# Fitting a minibinder to a glutaredoxin

The site on this glutaredoxin from Gammaproteobacteria mixes aromatic rings, charged side chains and exposed loop backbone. A binder has to cover the greasy parts while compensating any polar group it cuts off from water. Our starting point is a 64-residue minibinder.

Target: MKKILLILTALALWQNWDRIDRWLNPPQAGNGSGEIVLYATAWCGYCAKTRELFAEDGVAYREVDIEKDSAGRARYQALGGRGVPVIDLRGQVIHGYDVRAIRAAY

Starting binder: GMDIIELIKLFDEVEERTGNPKAREAFMRRLKEKYGIDLAEQGYVKDEQAPAIKKAAEEVIAEA

Folding the sequences together gives this model.
Amino acid sequence: MKKILLILTALALWQNWDRIDRWLNPPQAGNGSGEIVLYATAWCGYCAKTRELFAEDGVAYREVDIEKDSAGRARYQALGGRGVPVIDLRGQVIHGYDVRAIRAAY
Amino acid sequence: GMDIIELIKLFDEVEERTGNPKAREAFMRRLKEKYGIDLAEQGYVKDEQAPAIKKAAEEVIAEA
Repeated sequence: MKKILLILTALALWQNWDRIDRWLNPPQAGNGSGEIVLYATAWCGYCAKTRELFAEDGVAYREVDIEKDSAGRARYQALGGRGVPVIDLRGQVIHGYDVRAIRAAY
Repeated sequence: GMDIIELIKLFDEVEERTGNPKAREAFMRRLKEKYGIDLAEQGYVKDEQAPAIKKAAEEVIAEA
């Protein structure tokens, strides 16, 4: 019985290793070369889908709520943002929820 | 035209003038149901939509 529990625990850890690794060693935002920033609002449906996409792909990112963060809002405007989401993918700016473009910019 | 920042300010105005934290939801629902504007889906404002958005905000404020 105890050995079966150890096997199941090991399998669960192995299956979730990429999540566990990311949790223990979170990717640091790069100095304009490795940082991914999501400019979003709380009510935006495509922003929610972008969060889900990043979580599914195991992508580390920093979220900026342009409703609440005035400095982040200024950065969003400097990028030419007119809607949400806007994603700064390591210097490549993507406007809107474009899964192919987002994944290609990783 | 109205950009997303202007829209955000309008959301804040609607909430402040109604005194109702749920007014934002009522405003978005009115836009979707009466004016056919789904802001959550779009994520931006088209130039032709701005008058309807402002009118919907005034309607929600007046109904409070």

Nothing here has been assayed: every structure and every effect on binding is a model's prediction.

## Glutamine 42 to tyrosine, glycine 43 to serine

Is this variant at least as good as the starting binder, our first running best?

Result: Yes, it is predicted to match it. Binder Tyr42 grazes target Tyr46, where glutamine grazed target Val84. Binder Ser43 keeps the backbone hydrogen bond to that valine, a bond that needs no side chain. A tie leaves the running best unchanged.

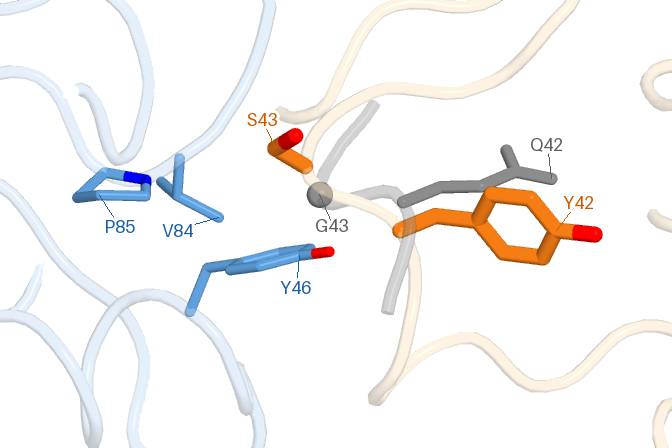
Glutamine 42 to tyrosine and glycine 43 to serine near target Tyr46 and Val84, with old side chains gray, new ones orange and target residues blue. Dashes in these pictures mark polar contacts in a single prediction; the text counts only contacts that most of the models share.

## Phenylalanine 11 to histidine, glycine 43 to tyrosine

Is the effect on affinity enhancing, neutral or detrimental?

Result: Neutral, as modelled. Binder His11 still rests on target Trp43 and adds a hydrogen bond to target Glu67. Binder Tyr43 keeps its backbone bond, spreads over the target around Pro85 and hydrogen-bonds to target His95. These extra contacts bring no clear gain.

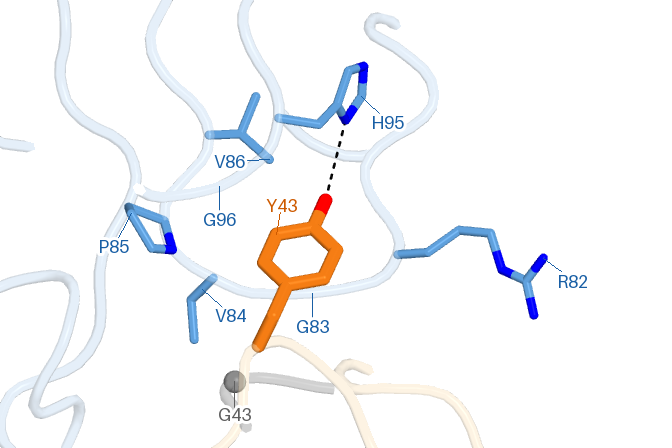
Glycine 43 to tyrosine beside target Val84, Pro85 and His95.

## Leucine 39 to phenylalanine, glutamate 41 to tryptophan

True or false: this design would outperform the running best.

Result: False, the prediction is a tie. Both binder loop positions go from glancing contact to packing, Phe39 on target Trp43 and Trp41 on target Gly45, Tyr46 and Lys49. Binder Leu7 loses target Trp43, however, which may offset the gain.

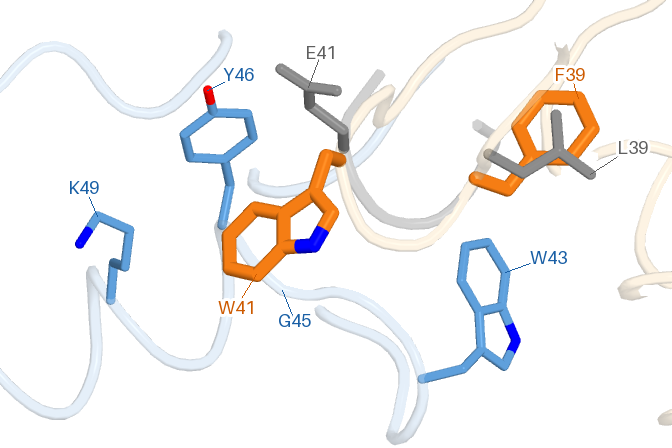
Leucine 39 to phenylalanine and glutamate 41 to tryptophan near target Trp43, Tyr46 and Lys49.

## Isoleucine 8 to asparagine, arginine 24 to lysine

Is this variant an improvement over the running best?

Result: No, it is a predicted step backward. Binder Ile8 lay against target Ile66 and Glu67, and binder Arg24 formed a salt bridge with that glutamate. The variant cannot be placed reliably, and either the polar asparagine or the shorter lysine could be responsible.

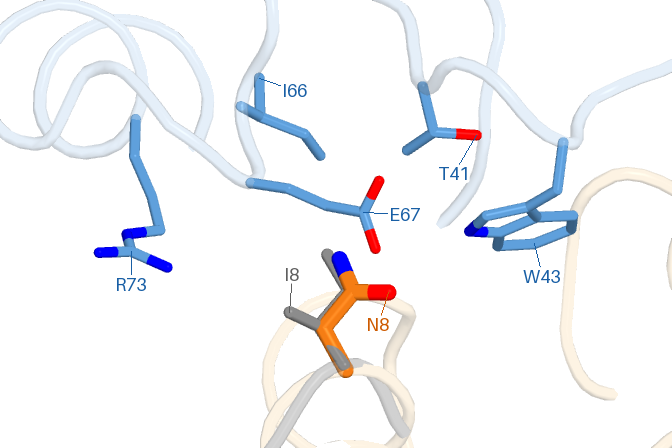
Isoleucine 8 to asparagine near target Ile66 and Glu67.

## Isoleucine 4 to valine, leucine 39 to valine

Does this design clear the bar set by the running best?

Result: Yes, it is predicted to surpass it, and both swaps carry forward. Binder Val4 gives up target Tyr76 but keeps target Trp43, Arg82 and Gly83, including the backbone bond to Arg82. Binder Val39 only brushes target Trp43, as leucine did.

Elsewhere, binder Asp3 gains target Arg82, and binder Ala40 gains target Trp43. Smaller side chains may let their neighbors settle closer.

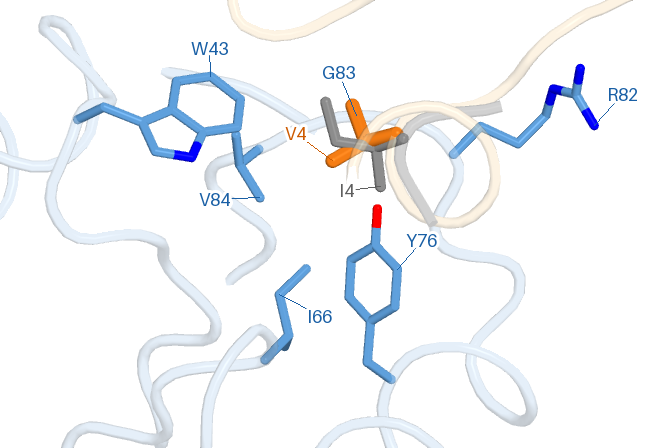
Isoleucine 4 to valine among target Trp43, Tyr76 and Arg82.

## Glutamate 41 to arginine

How should we classify this swap: enhancing, neutral or detrimental?

Result: Neutral for predicted affinity. Either side chain merely skims target Tyr46, so charge seems to matter little at this loop position.

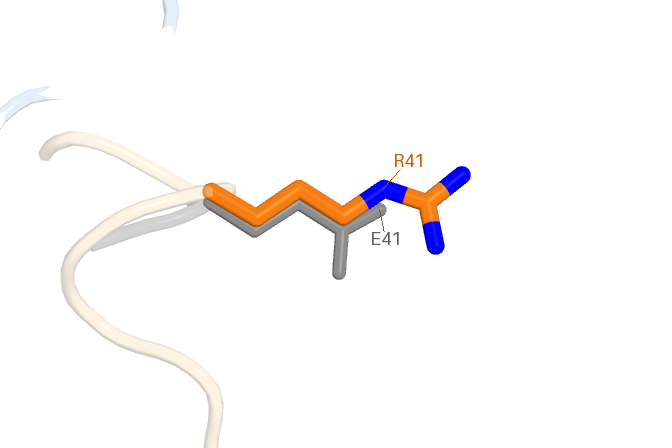
Glutamate 41 to arginine, with no target residue close enough to draw.

## Valine 4 to aspartate

True or false: this variant would beat the running best.

Result: False, it is predicted to fall far behind. Valine, on the binder's first helix, nestled against target Trp43, Arg82 and Gly83, whereas aspartate yields no dependable complex. Stripping water from a carboxylate probably costs more than the nearby arginine can repay.

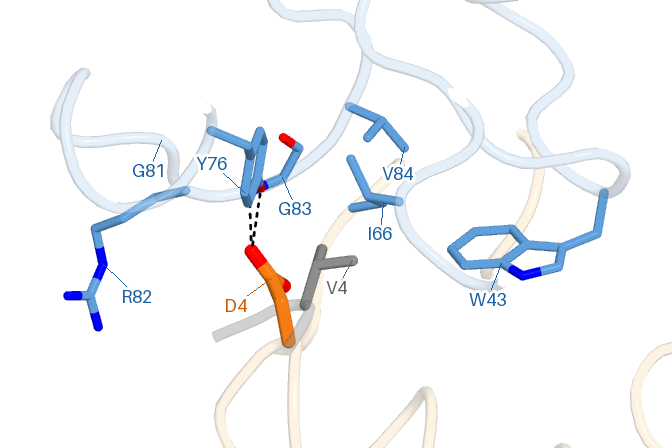
Valine 4 to aspartate among target Trp43, Arg82 and Gly83.

## Phenylalanine 11 to isoleucine

Does this swap improve on the running best?

Result: No, computed binding is on par. Phenylalanine leaned on target Trp43, while isoleucine makes no lasting target contact. That aromatic pairing appears dispensable, though phenylalanine stays in the running best.

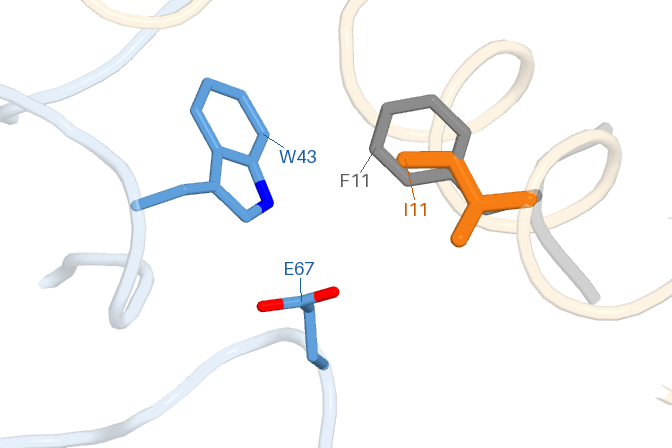
Phenylalanine 11 to isoleucine near target Trp43 and Glu67.

## Isoleucine 5 to phenylalanine, isoleucine 8 to asparagine

We need a binder at least as good as the running best. Does this one qualify?

Result: No, it is predicted to fall far short. Binder Ile5 sat against target Arg73, Tyr76 and Gln77, and binder Ile8 against target Ile66 and Glu67. No trustworthy bound arrangement emerges, perhaps through crowding at position 5, lost nonpolar packing at 8, or both.

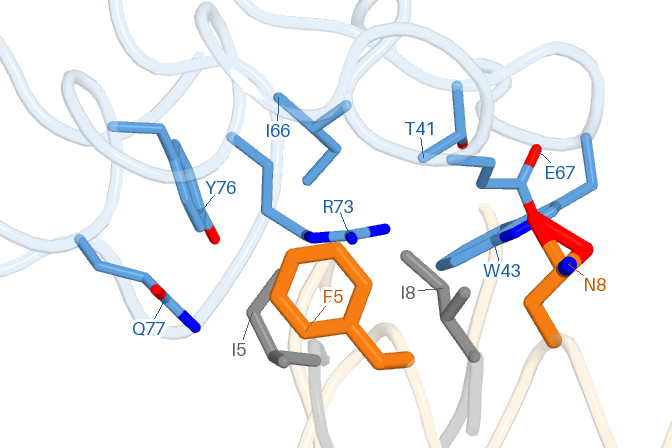
Isoleucine 5 to phenylalanine and isoleucine 8 to asparagine near target Ile66, Arg73 and Tyr76.

## Isoleucine 5 to valine, lysine 22 to glutamate

Are these swaps enhancing, neutral or detrimental?

Result: Enhancing, by prediction, so both join the running best. Binder Val5 touches the same target Arg73, Tyr76 and Gln77 with one carbon fewer. Position 22, on the binder's second helix, has no stable target contact before or after. The contacts don't explain the gain or assign it to either swap.

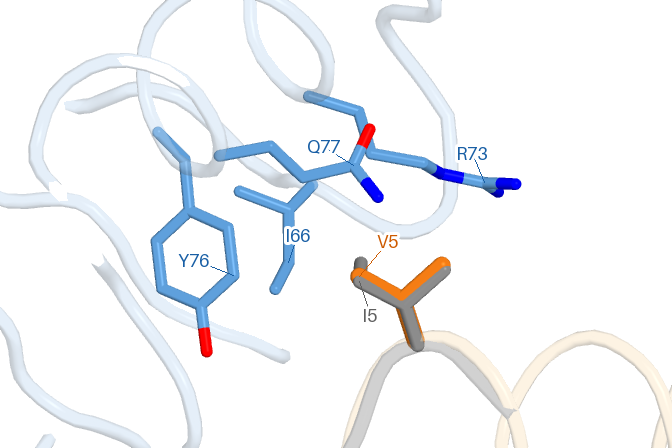
Isoleucine 5 to valine beside target Arg73, Tyr76 and Gln77.

## Aspartate 12 to histidine, arginine 24 to glycine

True or false: this design would bind better than the running best.

Result: False, it is expected to underperform. Binder position 12 gains a hydrogen bond to target Glu67, but the salt bridge from position 24 disappears. Binder Phe11 and Met28 also lose target Trp43, possibly because flexible glycine loosens the second helix.

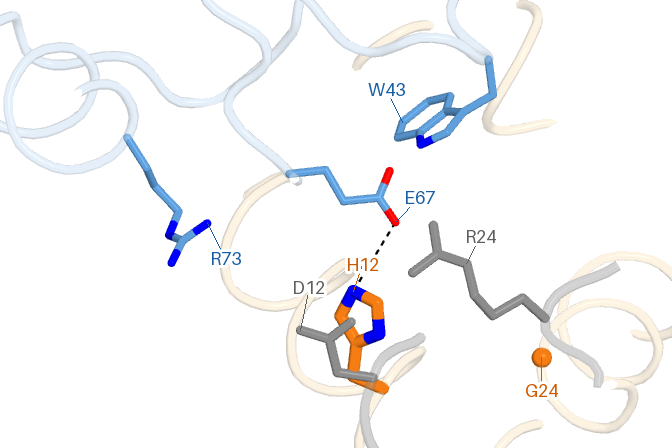
Aspartate 12 to histidine and arginine 24 to glycine near target Trp43 and Glu67.

## Isoleucine 8 to serine, glycine 43 to phenylalanine

Is this pair an improvement over the running best?

Result: No, modelled binding slips. Binder Ser8 hydrogen-bonds to target Glu67 but gives up target Ile66. Binder Phe43 keeps its backbone bond and reaches target Tyr46, Gly96 and Tyr97. Binder Val4 gains target Val84, while binder Ala40 loses target Trp43. Lost packing at position 8 is a plausible cause, though not an isolated one.

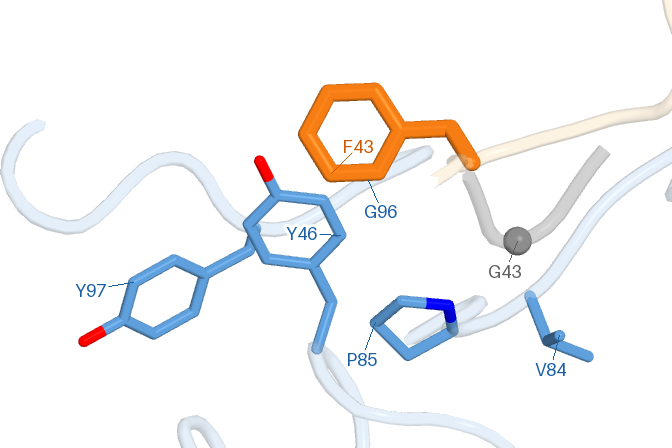
Glycine 43 to phenylalanine near target Tyr46, Gly96 and Tyr97.

## Valine 4 to glutamine

Does this variant at least equal the running best?

Result: No, predicted binding is far weaker. Binder Gln4 retains the backbone bond to target Arg82 and touches target Gly83 and Val84, but no longer packs against target Trp43 or Arg82. Glutamine is uncharged, which suggests that this spot disfavors polar side chains generally.

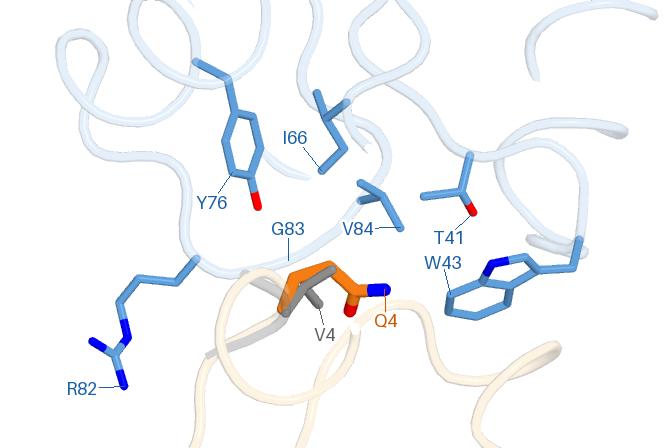
Valine 4 to glutamine among target Trp43, Arg82 and Val84.

## Alanine 40 to leucine

Enhancing, neutral or detrimental for affinity?

Result: Detrimental, in the model. Like alanine, binder Leu40 contacts target Trp43 and makes a backbone hydrogen bond to target Gly45. Binder Met28 loses that tryptophan, so the bulkier leucine may be crowding it out.

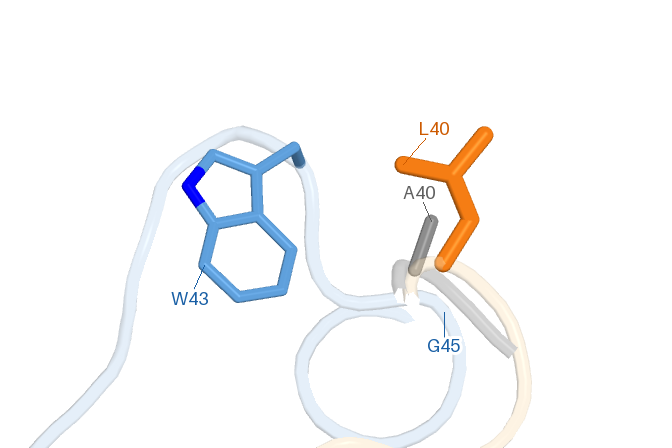
Alanine 40 to leucine beside target Trp43 and Gly45.

## Valine 4 to aspartate, valine 39 to proline

True or false: this variant would outdo the running best.

Result: False, it is predicted to do far worse. Both valines contact target Trp43 in the running best, and the variant finds no convincing placement. Aspartate alone was very damaging earlier, so proline's share is unclear.

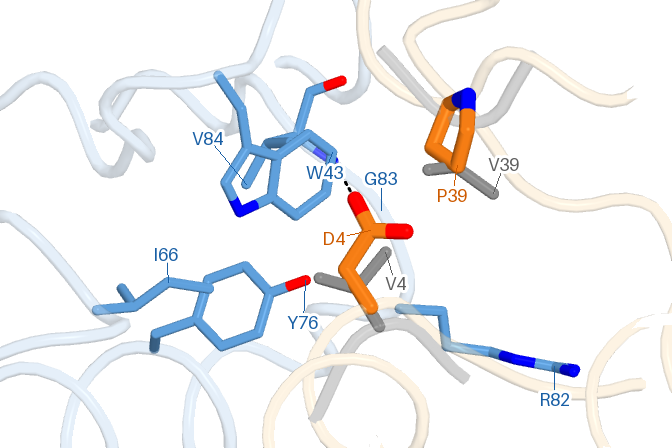
Valine 4 to aspartate and valine 39 to proline near target Trp43 and Arg82.

## Aspartate 3 to isoleucine, glutamine 42 to phenylalanine

Does this design improve on the running best?

Result: No, it is a large predicted step backward. Binder Ile3 still touches target Arg82, and binder Phe42 firms up a slight contact with target Tyr46. The contacts alone don't explain the drop, though losing a negative charge beside arginine may contribute.

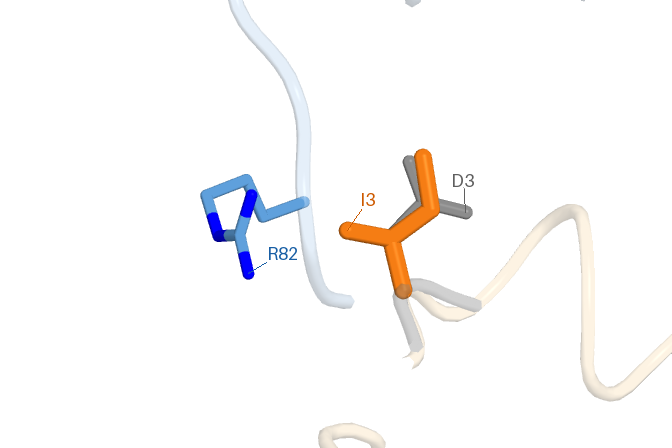
Aspartate 3 to isoleucine beside target Arg82.

## Phenylalanine 11 to lysine

Does this variant clear the running best's bar?

Result: Yes, it is predicted to surpass it by far, and the swap is kept. Binder Lys11 trades contact with target Trp43 for a salt bridge to target Glu67. Isoleucine lost the same ring contact and tied, as did the design whose histidine hydrogen-bonded to this glutamate. The gain therefore probably comes from a full positive charge on a long side chain.

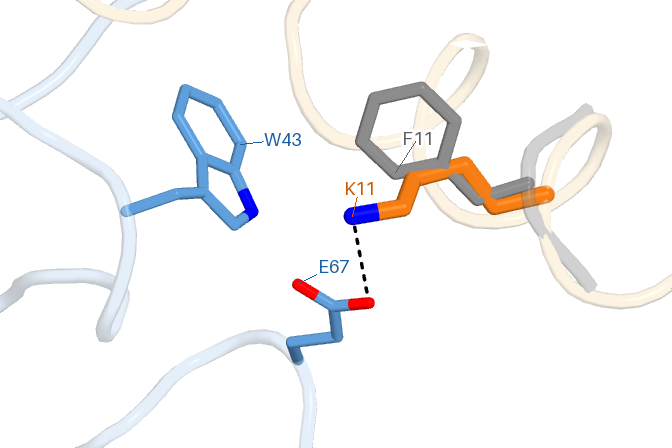
Phenylalanine 11 to lysine near target Trp43 and Glu67.

## The final design

The best design overall combines isoleucine 4 to valine, isoleucine 5 to valine, phenylalanine 11 to lysine, lysine 22 to glutamate and leucine 39 to valine. Its complex is modelled with confidence, and it is predicted to bind far better than the start.

Final binder: GMDVVELIKLKDEVEERTGNPEAREAFMRRLKEKYGIDVAEQGYVKDEQAPAIKKAAEEVIAEA

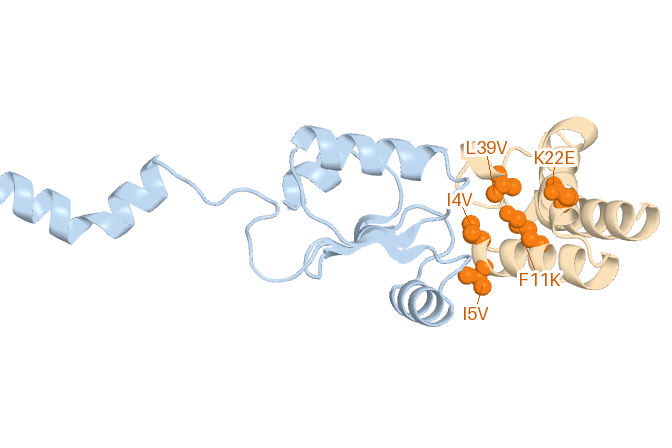
The final complex, with the target pale blue, the binder pale orange and changed side chains as orange spheres.

## What this target wants

The predictions favor compact nonpolar side chains on the binder's first helix: Val4 against target Trp43, Val5 against target Tyr76 and Ile8 against target Ile66. The evidence for positions 5 and 8 comes only from paired swaps. Binder Leu7, Met28, Val39 and a small Ala40 complete the cover around the tryptophan.

They also favor positive charge facing target Glu67, supplied by binder Lys11 and Arg24, and possibly binder Asp3 beside target Arg82. Binder positions 4, 40 and 43 make backbone hydrogen bonds to target Arg82, Gly45 and Val84, respectively.

They argue against polar residues at binder position 4 and probably 8, extra bulk at 40, and perhaps glycine at 24. Aromatic rings along the binder loop from 39 to 43 can add contacts, but no design carrying them improves predicted binding.